Our target is a Brevibacterium protein of the nuclear transport factor 2 family. Its binding site spans two helical stretches, the neighboring strands and a short loop.

Here is the target: MTDDQLIGRSADEKTRAQVNAFLHAYGASLRTFDADTSAGLWGEPGMVISDEFAGVLDSREEMAAGLQQGYPRYQQLGLADIAHELLGCRAITDKLILADVRWLFYDSQGRLLTEGLYVYLLRRDRDGLRAYTAVAVDEAERINELTRRQAAAALEAKRHAGGAEGSQG

And here is our starting minibinder, 81 residues long: GLLELARELAQAYFDKDPEKFDKLWPELPEARKEYIRSGKLKKSPGQIFVLDFPFMFYFMGFIEESDTPDEAVAKLEELLQ

Every structure and outcome here is computed, so statements about binding reflect predicted interface quality, untested by experiment.

We begin with Y13W, K16Y and G61E. The binder's Y13 and K16 lie against target L155 and K158, with K16 also reaching R159, while G61 grazes target R73 and Q76. Predicted affinity is retained. W13 adds target A151 and A154, Y16 keeps only K158, and E61 forms a salt bridge to R73 and a hydrogen bond to Q76. Gains and losses may cancel, and we keep the start.

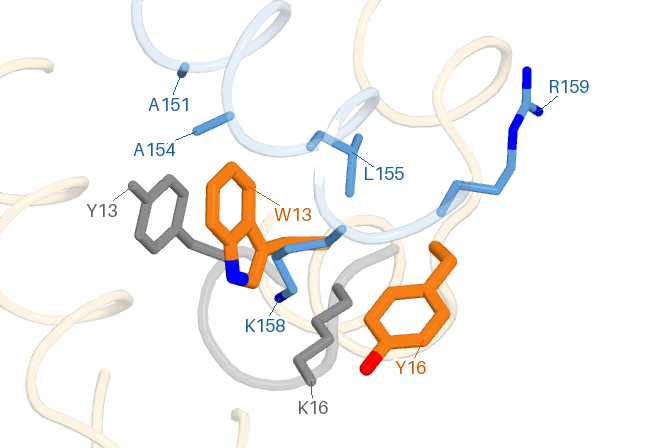
Y13W and K16Y near target L155 and K158, with old side chains gray, new ones orange and target residues blue. These views use one predicted model apiece and draw its polar contacts as dashes; the discussion ignores those that don't recur across predictions.

Next come F21W and R32Y, in the binder's second helix. F21 rests on target A151 and L155; R32 has no stable partner. We would expect this design to bind more weakly than the start. It cannot be placed reliably on the target. Tryptophan may be too bulky here, though either substitution could be responsible.

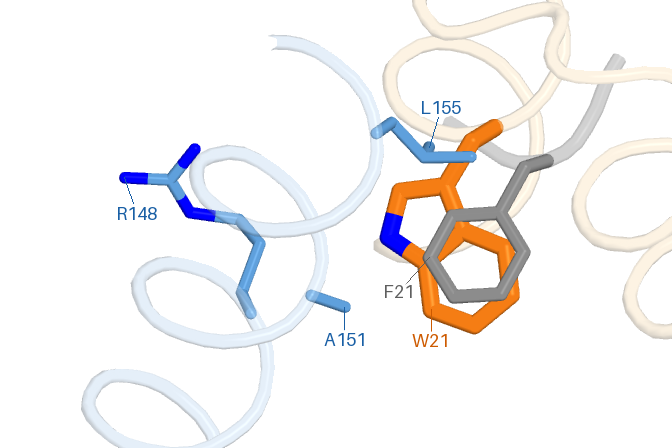
F21W beside target R148, A151 and L155.

Now take D22E in the second helix and L51I in the third, where neither original residue steadily touches the target. Together they are predicted to favor binding. E22 forms a salt bridge with target R148, plausibly through glutamate's longer reach. I51 still has no steady contact, but could act indirectly. We carry both forward.

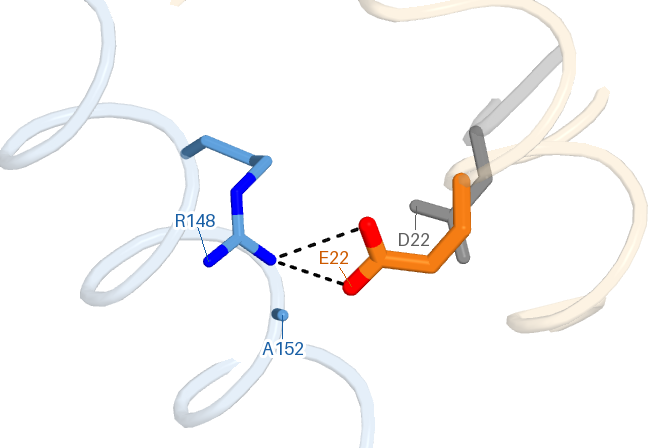
D22E beside target R148 and A152.

P29S replaces a second-helix proline that just brushes target N144. When you put it in, predicted affinity rises. S29 hydrogen-bonds to N144, which likely suits a small polar residue better than a proline with no hydrogen to donate. This becomes the best design so far.

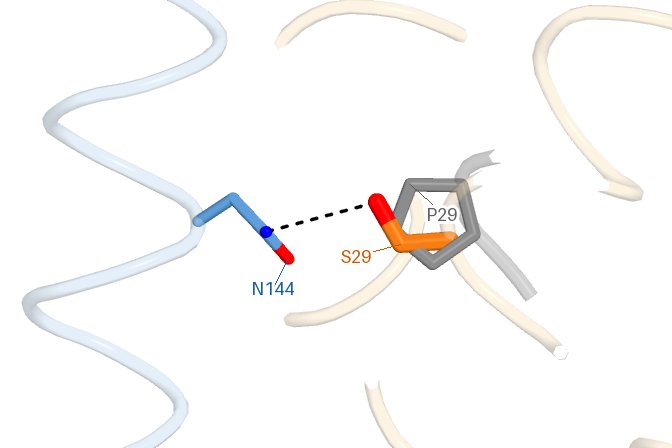
P29S beside target N144.

On that background we try S29T, I36V and F62V. S29 bonds to target N144, I36 leans on target F53, and F62 skims target R73. Modelled affinity stays about level. Threonine preserves the hydrogen bond, and both valines touch only lightly, suggesting that those positions tolerate a smaller side chain. We adopt none of them.

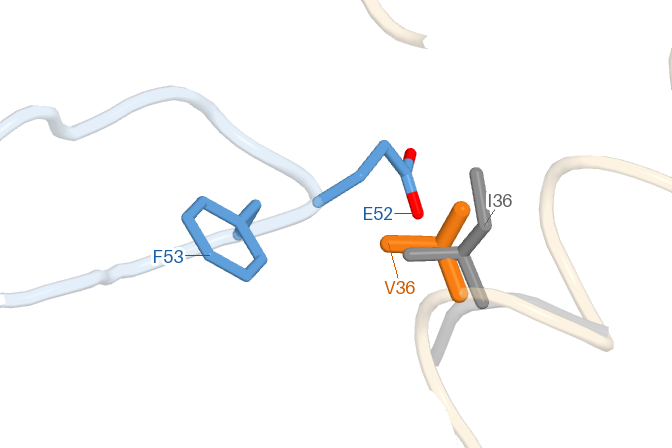
I36V beside target E52 and F53.

Consider F21I, I48L and F49V. F21 covers target A151 and L155, while I48 and F49, in the third helix, meet the target's strands at F53 and V48, respectively. We would expect weaker binding than with the best design so far. The strand contacts survive, but I21 leaves A151 and hardly reaches L155. Losing phenylalanine's fit is a plausible cause, though it is not tested alone.

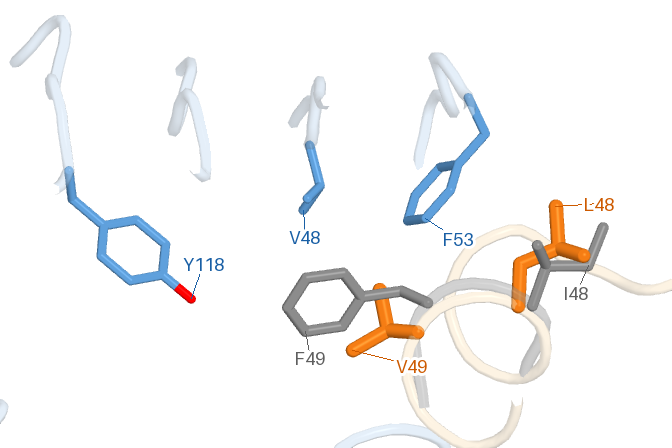
F49V and I48L near target V48, F53 and Y118.

Another design combines P18L, P54Y and F57A. P18 sits against target L155 and R159, P54 has no lasting contact, and F57 lies across target R73, Q76, L77 and T147. The combination is predicted to favor binding strongly. L18 meets target A152, L155 and E156. Y54 settles against target G70, R73, L77 and I143, and the backbone of A57 hydrogen-bonds to Q76. Perhaps shrinking one side chain makes room for the new ring, while removing prolines steadies the helices. We cannot divide the credit, and all three go forward.

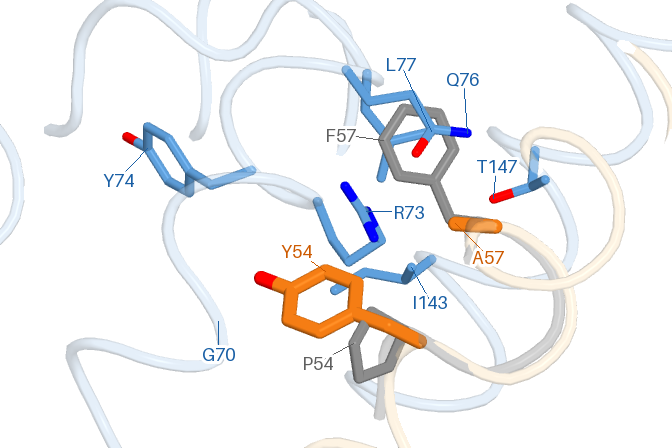
F57A and P54Y among target G70, R73, Q76, L77 and I143.

From there we make Q47R and A57P, both in the third helix. Q47 touches target Q69, and A57 has its backbone bond to target Q76. With these in, computed affinity holds. R47 hydrogen-bonds to Q69, and P57 keeps the backbone bond while adding target R73, L77, I143 and T147. Binder Y54 loses L77, however, so packing may simply be redistributed. Neither is kept.

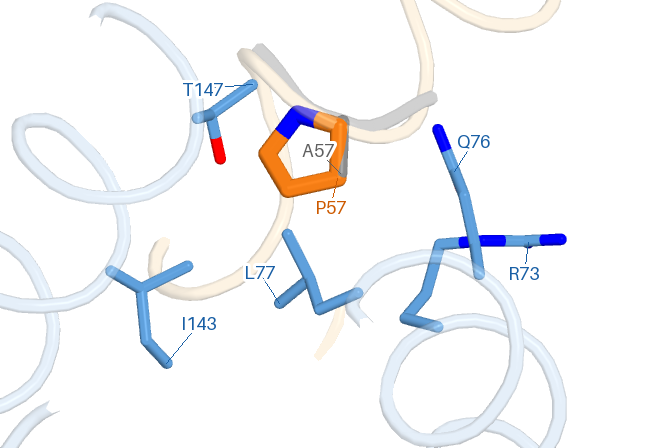
A57P among target R73, Q76, L77, I143 and T147.

What about K16D, D17L and I36L? In the binder's loop, K16 touches target K158 and R159, and D17 grazes target L155; farther along, I36 meets target E52. Predicted affinity drops far below the best design so far. No trustworthy bound arrangement emerges, so contacts cannot tell us why, although an acid near those positive residues might seem attractive.

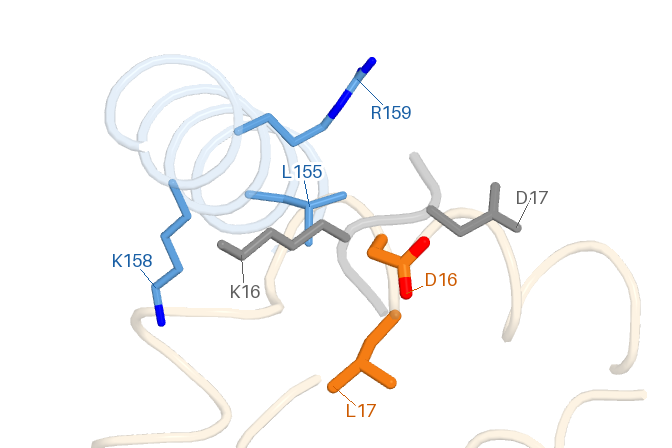
K16D and D17L, overlaid on the earlier pose, near target L155, K158 and R159.

We turn to F49Y, Y58N and M60R, whose original residues rest on target V48, R73 and A151, respectively. We would expect this design to bind more weakly. The replacements hydrogen-bond to target Y118, R73 and Q150, but binder A57 loses its bond to Q76, and binder W25 slips off A151. The new polar contacts may not repay those losses and the cost of shedding water.

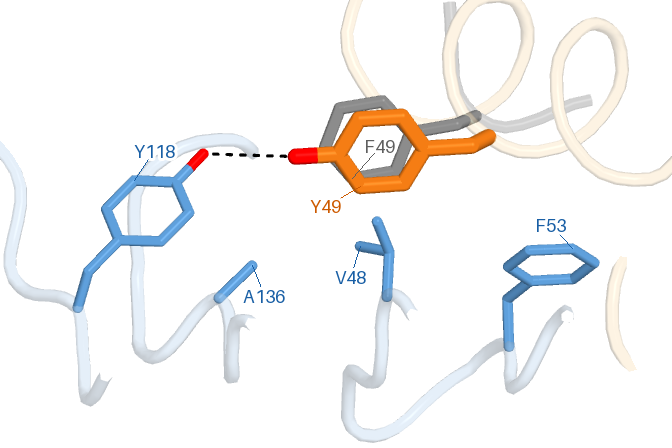
F49Y near target V48, F53 and Y118.

Here is I36V on its own, shortening the second-helix isoleucine that meets target E52. Its predicted influence on binding is neutral. V36 still rests against E52, so the missing methyl group probably contributes little. We stay with isoleucine.

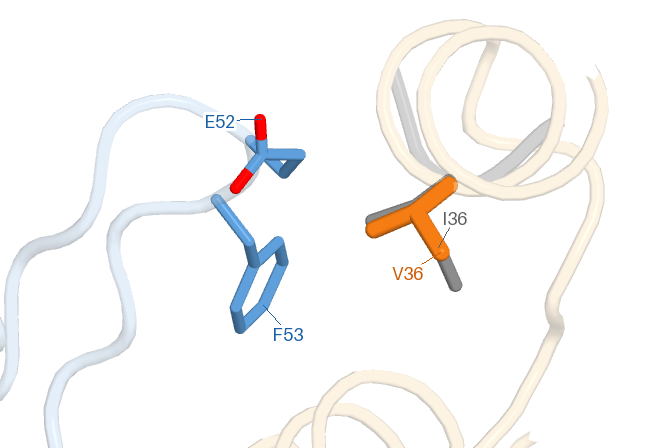
I36V beside target E52 and F53.

Next we combine A12M in the first helix with F53R in the third. A12 brushes target L155, and the binder's F53 lies on target E139 and A140. When you put both in, predicted affinity holds. M12 still only grazes L155, while R53 gives up A140 and forms a salt bridge with E139, perhaps an even trade. Neither goes forward.

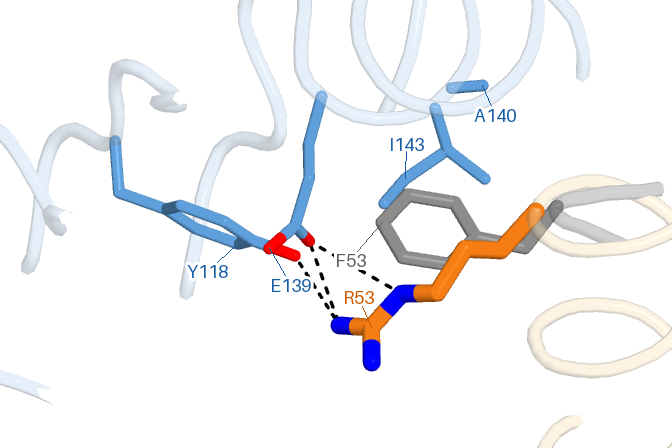
F53R near target E139, A140 and I143.

P45A and Y58P both fall in the third helix. P45 nestles against target F53, G55 and V56, and Y58 against target R73. Computed affinity is diminished. A45 loses V56, P58 still touches R73, and binder S29 loses its bond to N144. Thinner strand packing or a proline straining the helix could explain it.

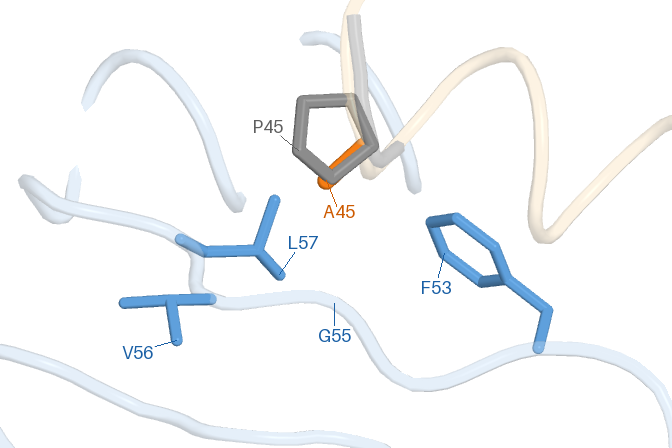
P45A beside target F53, G55 and V56.

Now we pair W25E with E64W. W25 spreads over target N144, T147, R148 and A151, hydrogen-bonding to N144, while E64 forms a salt bridge with target K158. We would expect weaker binding than with the best design so far. E25 keeps only R148, now as a salt bridge, and W64 merely skims target Q76 and A151. A charge pair probably cannot replace the broad face of W25.

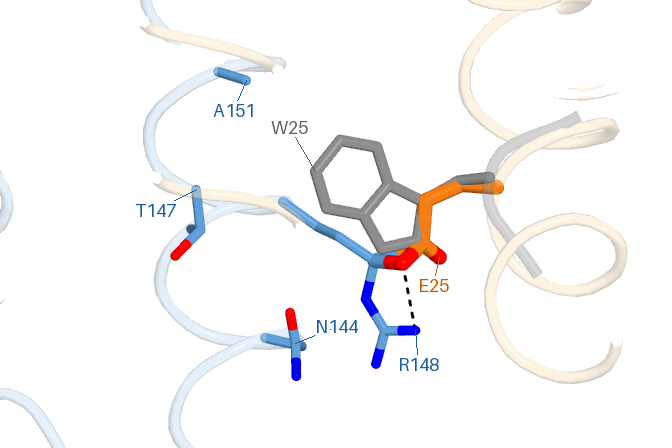
W25E beside target N144, T147, R148 and A151.

Take F21Q, Q47T and D52K. F21 sits on target A151 and L155, Q47 meets target Q69, and D52 lies near the similarly charged target E52. The set is predicted to disfavor binding strongly. K52 gains a salt bridge to E52 and T47 hydrogen-bonds to Q69, yet Q21 scarcely reaches L155, and nearby packing thins. Suspicion again falls on losing F21, without proof.

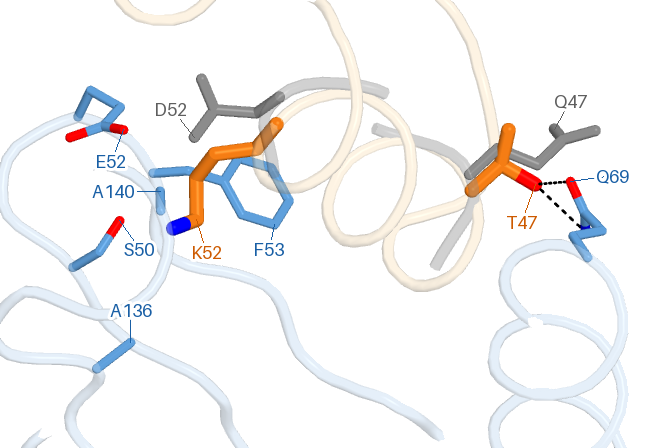
D52K and Q47T near target E52, F53 and Q69.

Then come D17I and R37E. D17, in the loop, grazes target L155, and R37, in the second helix, forms a salt bridge with target E52. When you make both substitutions, predicted affinity falls sharply. The binder finds no dependable position on the target. Reversing the charge beside E52 likely creates repulsion, but D17 is also lost in the design containing D17L, so the loop may matter too.

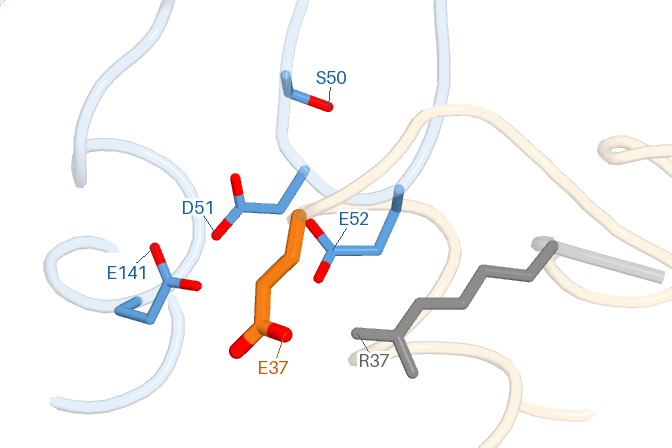
R37E, overlaid on the earlier pose, near target D51, E52 and E141.

We try E64W alone, replacing the third-helix glutamate that pairs with target K158. Modelled affinity is retained. W64 lies against target Q76, A151 and A154, which may make up for the salt bridge. This points to W25E as the costly half of the earlier pair. We keep E64.

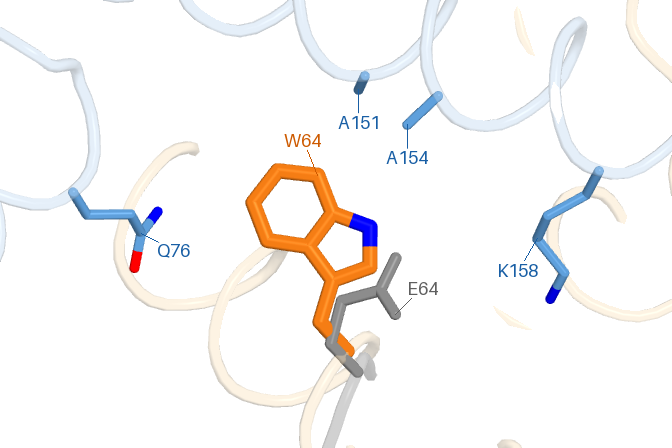
E64W near target Q76, A151, A154 and K158.

F53R by itself replaces the binder's ring over target E139 and A140. We would expect it to bind about as tightly as the best design so far. R53 again leaves A140 and forms a salt bridge with E139, suggesting that packing and charge pairing serve similarly here. The phenylalanine stays.

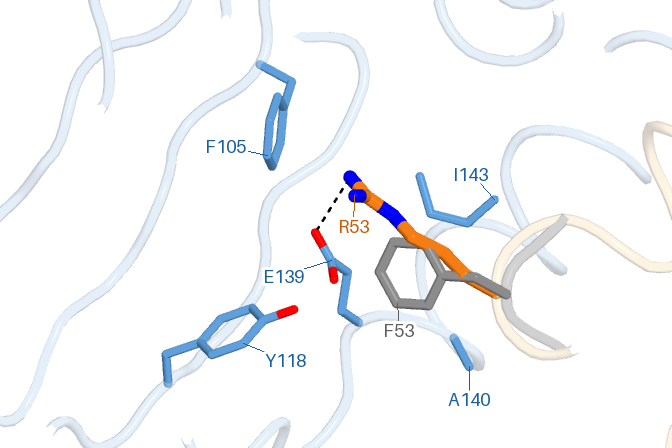
F53R near target Y118, E139 and A140.

The best design overall carries P18L, D22E, P29S, L51I, P54Y and F57A. It is predicted to bind far better than the start, with a confidently modelled interface.

Here is its sequence: GLLELARELAQAYFDKDLEKFEKLWPELSEARKEYIRSGKLKKSPGQIFVIDFYFMAYFMGFIEESDTPDEAVAKLEELLQ

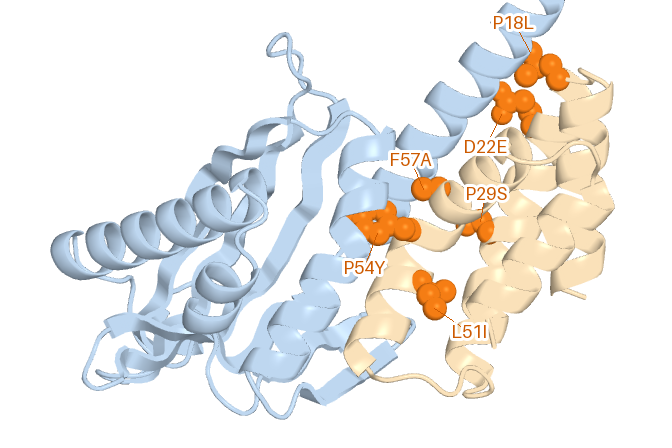
The whole final complex, with the target pale blue, the binder pale orange and the side chains that differ from the start as orange spheres.

So what does this target want from a binder? Along the target helix from N144 to L155, the predictions favor a hydrophobic face: the binder's L18, F21 and W25. Every design that replaces F21 or W25 fares worse, though always alongside other substitutions. Beside that face, they favor polar partners: a glutamate at 22 for target R148, and a small hydroxyl side chain at 29 for target N144.

In the binder's third helix, they favor a tyrosine at 54, reaching both target helices, together with a small residue at 57 whose backbone bonds to target Q76. P45, I48 and F49 supply nonpolar cover for the target's strands, and a positive R37 suits target E52. Positions 36, 53 and 64 allow some freedom.

The predictions argue against an acid at 37, a hydrophobic residue in place of D17, and replacing Y58, although each warning comes from combined substitutions. Above all, they disfavor giving up broad packing for an extra salt bridge or hydrogen bond.